Researcher: The target is a P-loop ATPase, or possibly one domain of it. What is the site like?

Modeller: Its helices and loops present hydrophobic side chains alongside charged ones. Every structure and binding effect discussed here is predicted by computation rather than measured.

Researcher: The target sequence is: MKTITIFSGKGGTGKTTVAASLAVLVSKTKKIVVADCDVDAPNLGLSLGLKERDYLSSIKIRVSEKAVLIKDKCTGCRKCLNVCSFNAVNWDKKKNIPIFDNLLCEGCGTCQIVCPENAIKLKKIENATISVGKAYGFGIVSGQLKMGESGSGRIVMEVKRKAREIARKENAELILVDSAAGIGCPVIASVNGSDYVIAVTEPTPSALSDLKRSLRIVEHFNIACGIVINKHDLNKEFSNKIKRFANKNKIPILGKIPYNKEFVKALVNLKPVVVYNKKFESLFFEILSNLKK

The starting design, an 89-residue minibinder, is: MSINLGDFGSENFEDYVDMIKEELKTWSDEKLKKYIKVVVKESKEIRELYQAKSEDSDGKRLYIIFAIMEALREVLEERGNEELLKLLN

This is the structural model for those sequences.
Amino acid sequence: MKTITIFSGKGGTGKTTVAASLAVLVSKTKKIVVADCDVDAPNLGLSLGLKERDYLSSIKIRVSEKAVLIKDKCTGCRKCLNVCSFNAVNWDKKKNIPIFDNLLCEGCGTCQIVCPENAIKLKKIENATISVGKAYGFGIVSGQLKMGESGSGRIVMEVKRKAREIARKENAELILVDSAAGIGCPVIASVNGSDYVIAVTEPTPSALSDLKRSLRIVEHFNIACGIVINKHDLNKEFSNKIKRFANKNKIPILGKIPYNKEFVKALVNLKPVVVYNKKFESLFFEILSNLKK
Amino acid sequence: MSINLGDFGSENFEDYVDMIKEELKTWSDEKLKKYIKVVVKESKEIRELYQAKSEDSDGKRLYIIFAIMEALREVLEERGNEELLKLLN
């Protein structure tokens, strides 16, 4: 069983639109499961036409941990102060104890490790939902993080674990992962354990810059990748810059997708573009054909 | 060796890289060389551990290390130091 992750270096590239159409086309010849790991704004299910009633199960889970002080054990030694890489530890000078900022705390445990009195624990916070649905004959697993919460990579790992469970049960050949955009712990968790990465980009200076940075992460994991240039005809100069970057780094261009209003219309109608208008199938079949090379 | 990441949290990766660059810009090439060797070694060790066990804390450590590596790359590019850039790869 193989895992292919679809990501982008920035938001707004059309990544989820590409992912939805690829999933439908691959599912015609292979048993697949789809994981929506864009956990801050999971839109893959909507792009596939799923409504709330189409989800077979939905559970709330605890995917974040936050540092909490056990006041009776604290001696005020200040060893936890200034060890936090996230600047979440402040000091109450009056009570001589640490104060943990729940908005900034990422639950890394460094403050817990350095405390000689074991006065700091990590408390699990219920801050996410994992949902399972079905579309076009394949299962889809989605994670949704509560607004304002930091899920780190744990919600992605739980979504992927559930997707693997379903894939084994259904004898699926492939898991397609729709990652979050940009660079963050959810993206690192999405890329980790992938057999291939499809990077969706667009021809803008910011998209090229972000693509370069994000692909260095994929390279660090020694995972093979290819590039899809969406809206490639909106800026030929930057499309050519992306092609030159890809060639210099021996990264295949899997395909180029033109700007077309049909993509927006398909999304408004809650359908993948290849379902909304079958003439686009050849574009996405080309991408799939180049993956096999 | 650690770098204070005081405003991390809600900032995107690029802002985080820029914060680290401000500190690294003050370092000599000799100091950068020693630091690169440590960072590259740690990045490989943490990646292997993360690939084997997928612990969330190691993913967070990788995120920080990637920001440091990108900041190093940008500083070395600005200085034109191709030899040290090869050490990052």

Modeller: That is our first template, meaning the best design so far. Each variant mutates the current template.

Researcher: Binder Glu14, in helix 1, lies near the like-charged target Asp210. Binder Asp56, in helix 3, hydrogen-bonds to target Ser152 and the backbone of Gly153 and Arg154. In what direction, if any, would Glu14Ser/Asp56Glu move binding?

Modeller: Predicted binding stays about level, and the template stands. The binder shifts: Ser14 hydrogen-bonds to target Arg213, and Glu56 forms a salt bridge with target Arg154. The aspartate's hydrogen bonds disappear, as does one from binder Ser54 to target Asn192, so gains and losses may cancel.

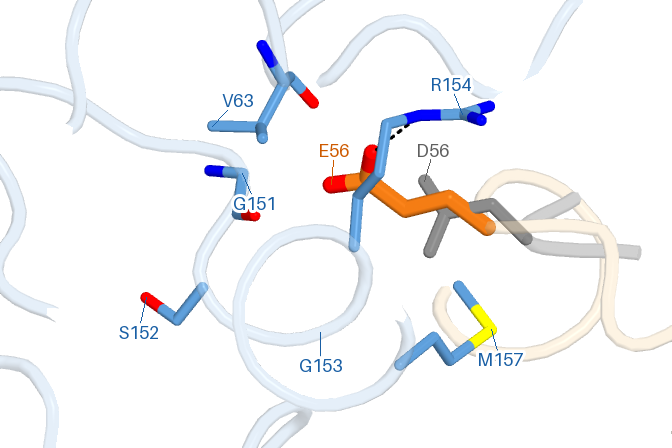
Asp56Glu, with the old side chain gray, the new one orange, and target residues including Ser152, Gly153 and Arg154 blue. The close-ups each come from a single predicted structure, whose polar contacts are dashed; some don't hold up in repeat predictions, and the text doesn't count them.

Researcher: Binder Arg47, in helix 2, hydrogen-bonds to the backbone of target His220 and rests against Phe221. Binder Glu74, in helix 3, pairs with target Arg213. Does Arg47Glu/Glu74Lys make the binder less effective?

Modeller: Yes, it is predicted to be far less effective, and it cannot be placed reliably on the target. Both charges are reversed, plausibly costing the backbone bond and setting lysine against arginine, but their effects cannot be separated.

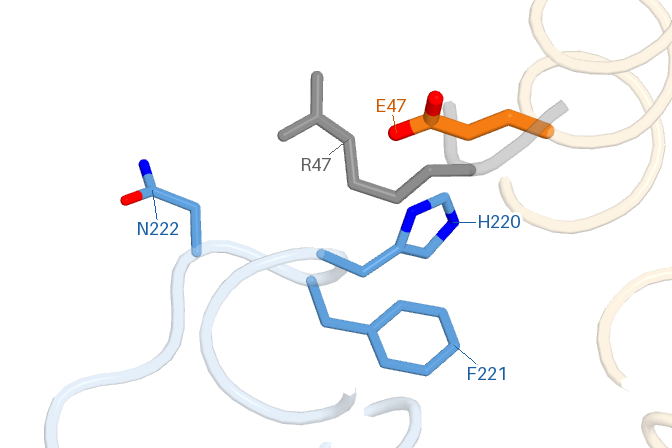
Arg47Glu beside target His220, Phe221 and Asn222.

Researcher: Binder Gln51, in helix 2, touches target Phe221. Binder Lys60, in helix 3, hydrogen-bonds to the backbone of target Glu106 and touches Cys185. Can I order Gln51Lys/Lys60Arg without worrying about losing binding?

Modeller: No, expect a large drop. No dependable bound arrangement emerges. Arginine keeps the charge, but its broader tip may not fit, or the new lysine may sit poorly beside a hydrophobic patch.

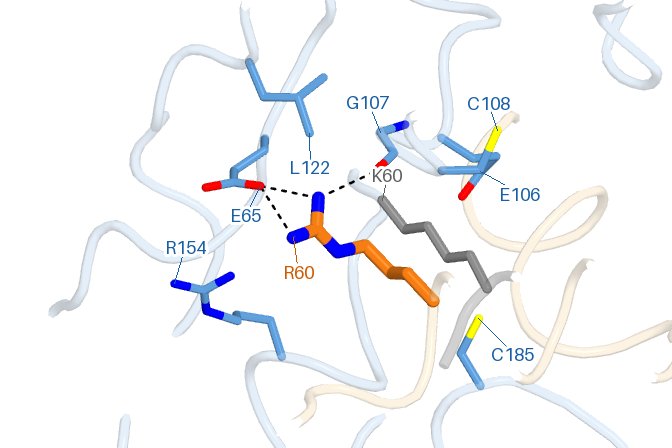
Lys60Arg with target residues including Glu106, Gly107 and Cys185.

Researcher: In binder helix 1, Glu14 is near target Asp210, and Val17 grazes target Arg213. Is Glu14Arg/Val17Leu bad news for binding?

Modeller: Yes, the prediction is very bad news, with no trustworthy geometry to inspect. Arginine might complement target Asp210, but nearby Arg213 could repel it, and the larger leucine could add crowding.

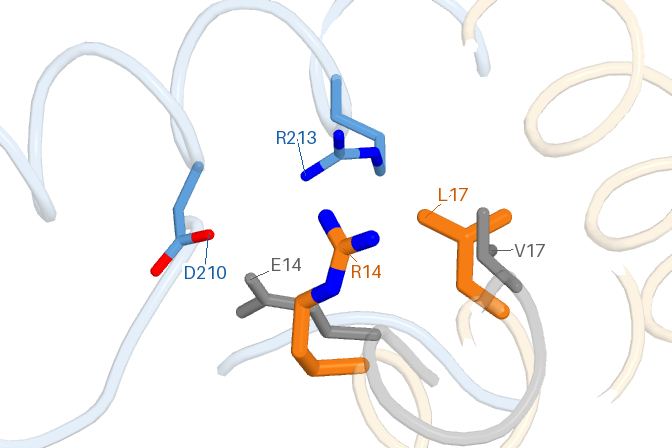
Glu14Arg/Val17Leu near target Asp210 and Arg213.

Researcher: Take binder Gln51, against target Phe221, together with binder Glu74, paired with target Arg213. Does Gln51Val/Glu74Asp weaken binding?

Modeller: No, it strengthens predicted binding and becomes the template. Val51 still meets the ring and Asp74 keeps the salt bridge, though binder Asp56 loses contact with target Met157. A compact hydrophobic side chain may suit phenylalanine better than a flexible polar one, but the shorter acid could also contribute.

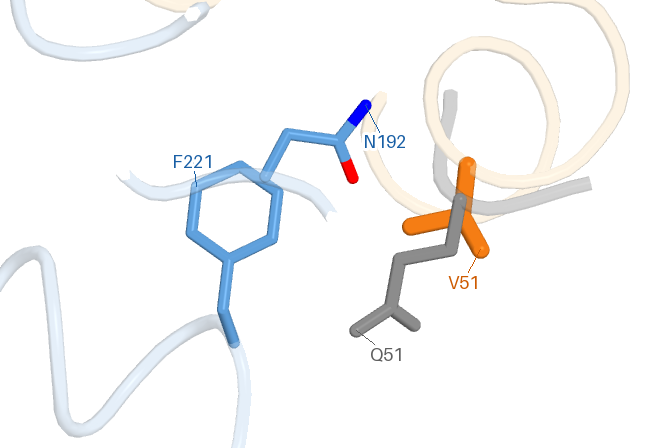
Gln51Val beside target Asn192 and Phe221.

Researcher: Binder Asp7, in a loop, has no lasting target contact. Binder Phe66, in helix 3, nestles among target Ile188, Ile217, His220 and Phe221. What happens to binding in the Asp7Asn/Phe66Thr variant?

Modeller: It is predicted to fall sharply, leaving the binder's placement uncertain. Threonine is probably too small and polar to cover that largely hydrophobic patch, although the loop mutation cannot be excluded.

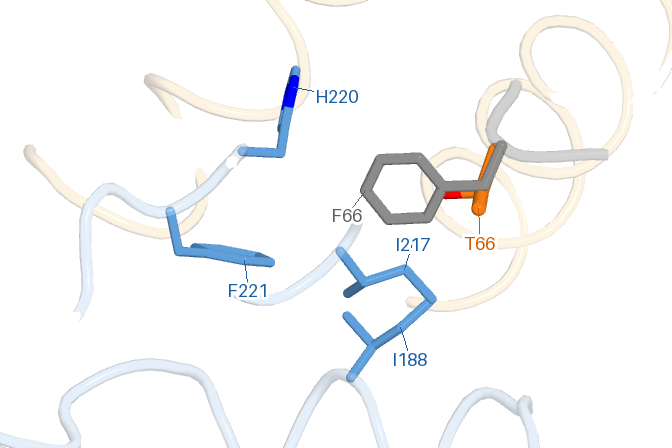
Phe66Thr, overlaid on the template's bound position, with target Ile188, Ile217, His220 and Phe221.

Researcher: Glu48Asp/Phe66Tyr changes the same ring in that patch, plus a helix 2 residue with no persistent target contact. Which way, if any, would binding move?

Modeller: Upward in the prediction, and this becomes the template. Tyr66 keeps the ring's contacts and adds a hydrogen bond to target His220, while Asp48 stays uninvolved. Binder Leu62 now touches target Ile188, and binder Ser43 bonds to His220 through its side chain instead of its backbone. Adding a hydroxyl while preserving aromatic packing is the likely benefit, though it is not isolated.

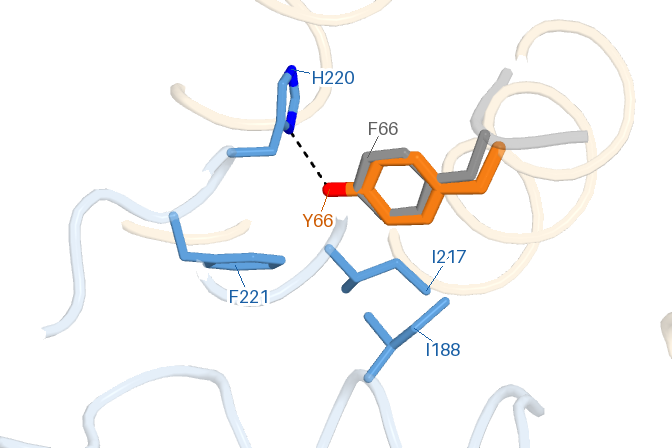
Phe66Tyr among target Ile188, Ile217, His220 and Phe221.

Researcher: Binder Ser43, in helix 2, has that bond to target His220. Binder Tyr63, in helix 3, covers target Ile183, Gly184, Cys185 and Ile188. Does Ser43Tyr/Tyr63Met render the binder less effective?

Modeller: Yes, much less effective, as modelled. Tyr43 still bonds to the histidine, and Met63 keeps its predecessor's partners while reaching target Ile217. Despite further gains elsewhere, binder Tyr66 loses its bond to His220 and contact with Ile188, and binder Asp56 loses its bond to target Gly153. Either mutation may disturb its neighbours' fit.

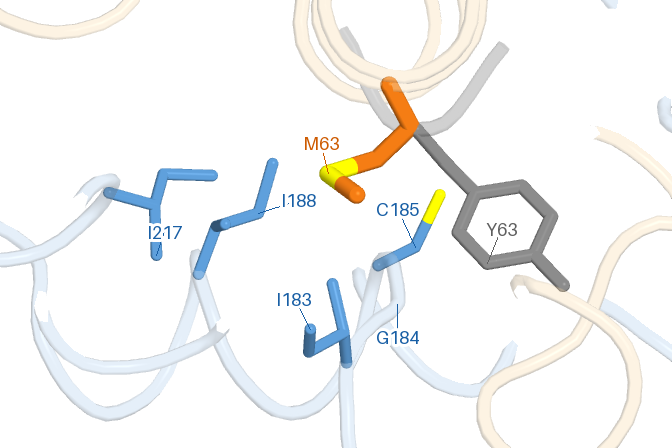
Tyr63Met with target Ile183, Gly184, Cys185, Ile188 and Ile217.

Researcher: Binder Phe13, in helix 1, leans on target Ile183. Binder Arg73, in helix 3, touches the like-charged target Arg216. Can I order Phe13Leu/Arg73His without risking binding?

Modeller: No, binding is expected to drop. Both replacements keep their partners and the like-charge pairing goes, but binder Tyr63 loses contact with target Ile183. Looser packing there may outweigh any relief from repulsion.

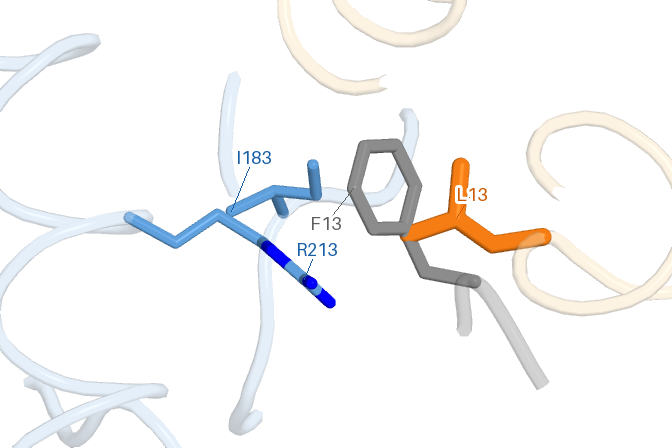
Phe13Leu near target Ile183 and Arg213.

Researcher: In the template's helix 3, Glu70 forms salt bridges with target Arg213 and Arg216, and binder Arg73 lies against the latter. Is Glu70Thr/Arg73Thr bad news?

Modeller: Yes, computed binding is far weaker. Thr70 touches target Arg213 and hydrogen-bonds to Arg216, which Thr73 also touches, but those salt bridges are gone. Binder Tyr63 and Tyr66 also lose contact with target Ile188 and Phe221, respectively. A neutral hydroxyl seems a poor substitute for an acid between arginines.

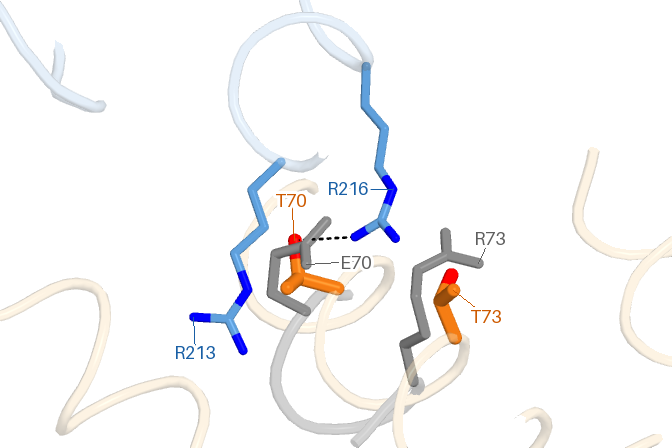
Glu70Thr/Arg73Thr beside target Arg213 and Arg216.

Researcher: Binder Glu11, in a loop, makes no consistent target contact, and binder Val51 sits against target Phe221. Does Glu11Asp/Val51Gln weaken binding?

Modeller: Yes, it is predicted to. The restored glutamine still touches the ring, and Asp11 finds no regular partner. However, the binder shifts, losing hydrogen bonds from its Ser54 and Asp56 to target Asn192 and Gly153. This supports valine at position 51, although a second mutation again accompanies the change.

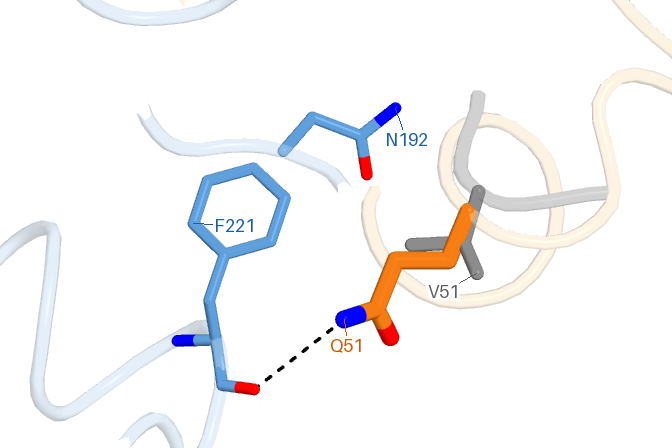
Val51Gln beside target Asn192 and Phe221.

Researcher: Binder Lys60 bonds to the backbone of target Glu106, and binder Glu70 bridges target Arg213 and Arg216. What happens to binding with Lys60Asn/Glu70Gln?

Modeller: Predicted binding goes down steeply, and no convincing complex forms. Asparagine may be too short to reach that backbone, while glutamine has glutamate's size without its charge. Either loss could matter.

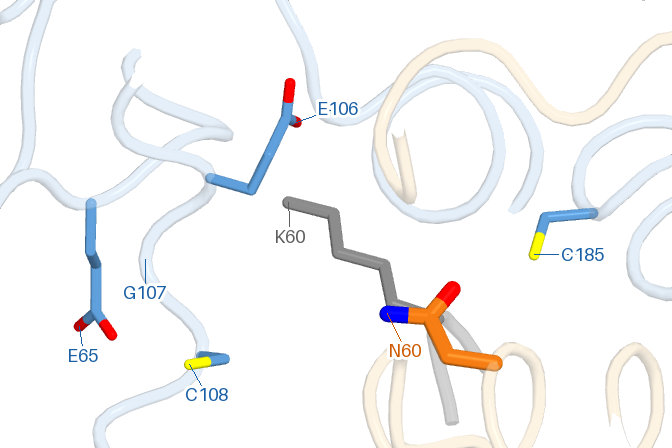
Lys60Asn with target residues including Glu106, Gly107 and Cys185.

Researcher: Binder Leu5, in a loop, only brushes target Ser85, while binder Glu70 holds those same arginines. In what direction, if any, would Leu5Tyr/Glu70Ala move binding?

Modeller: Far downward, by prediction, with no reliable contacts to read. Alanine cannot form salt bridges. Every variant removing this acid fares much worse, which suggests the charge matters, though each carries another mutation.

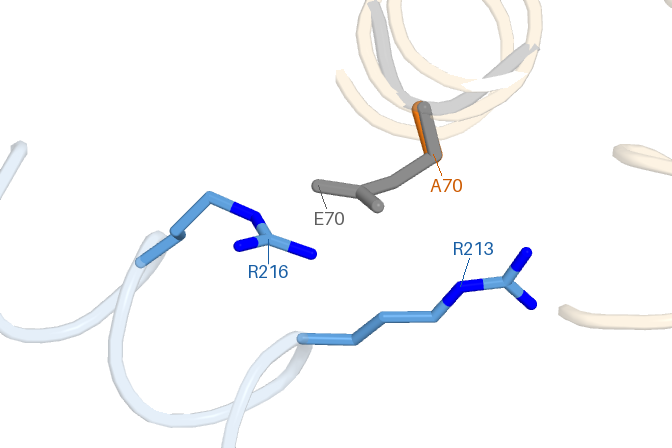
Glu70Ala, overlaid on the template's bound position, with target Arg213 and Arg216.

Researcher: Binder Val17 lightly contacts target Arg213, and binder Val51 meets target Phe221. Does Val17Asp/Val51Tyr make the binder less effective?

Modeller: Yes, modelled binding is much poorer, and where the binder sits is unresolved. Tyrosine may be too bulky at position 51. Aspartate might attract the arginine, but replacing a hydrophobic helix residue with an acid could unsettle the binder's own fold.

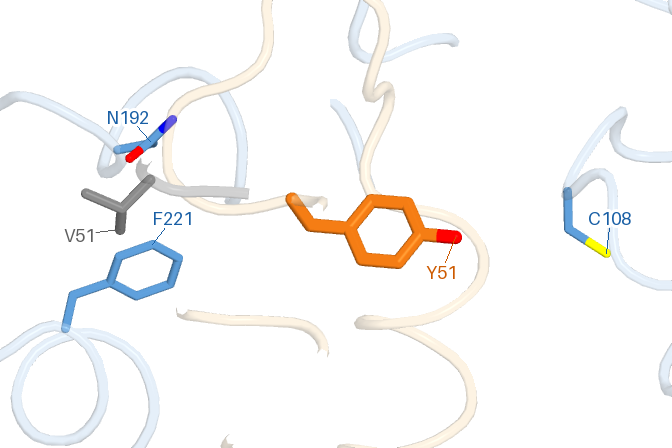
Val51Tyr, overlaid on the template's bound position, with target Cys108, Asn192 and Phe221.

Researcher: Binder Glu23, in helix 1, has no sustained target contact, and binder Ser43 hydrogen-bonds to target His220. Can I order Glu23Gln/Ser43Gly without worrying about losing binding?

Modeller: Yes, binding is expected to improve, and both mutations are kept. Gln23 remains uninvolved, and Gly43 only skims the histidine. Binder Tyr50 gains a backbone hydrogen bond to target Asn192, while binder Leu62 leaves target Ile188. Removing a side chain may let helix 2 settle differently, but the contacts do not clearly explain the gain.

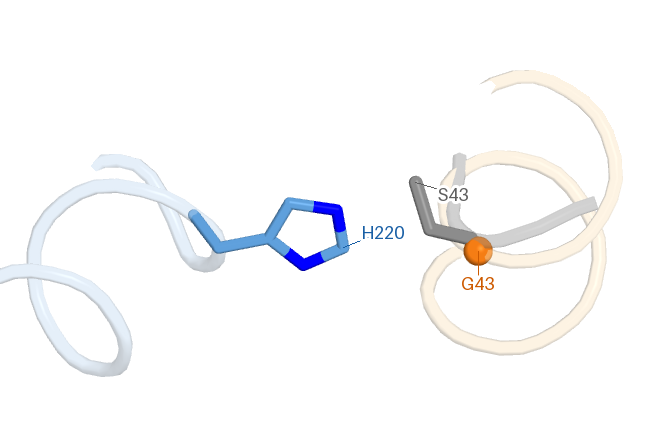
Ser43Gly beside target His220.

Researcher: Which design is best overall?

Modeller: That one, carrying Glu23Gln/Ser43Gly/Glu48Asp/Gln51Val/Phe66Tyr/Glu74Asp. Its predicted binding is far better than the starting design's, and its interface is modelled with confidence. Its sequence is: MSINLGDFGSENFEDYVDMIKEQLKTWSDEKLKKYIKVVVKEGKEIRDLYVAKSEDSDGKRLYIIYAIMEALRDVLEERGNEELLKLLN

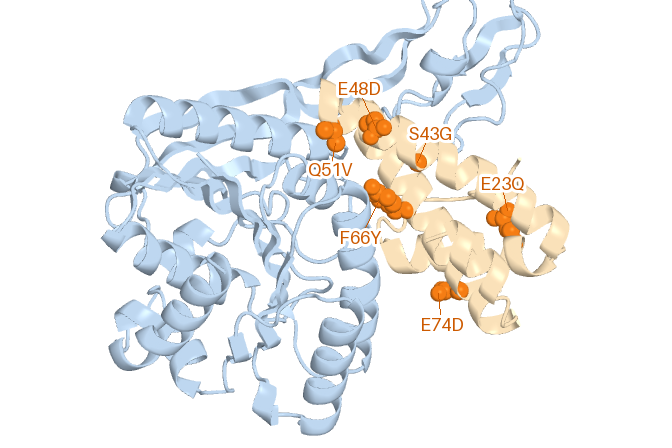
The whole final complex, with the target pale blue, the binder pale orange, and side chains that differ from the start as orange spheres.

Researcher: What does this target want from a binder?

Modeller: The predictions favor an aromatic centre: binder Tyr63 over target Ile183 to Cys185, and binder Tyr66 against target Ile188, Ile217 and Phe221, with a hydrogen bond to His220. Binder Tyr50 and a compact, hydrophobic Val51 also meet Phe221, while binder Phe8 and Phe13 cover target Phe86 and Ile183.

Around that centre, they favor acids at binder positions 70 and 74, facing the target's Arg213 and Arg216 patch. Binder Arg47 and Lys60 supply long, positive side chains that reach the target backbone at His220 and Glu106. Position 43 appears to suit a small residue.

Because mutations come in pairs, individual preferences remain inferences. Still, the predictions argue against neutralizing binder Glu70, placing more positive charge near target Arg213, removing the binder's rings at 13, 63 or 66, and adding bulk at 43 or 51.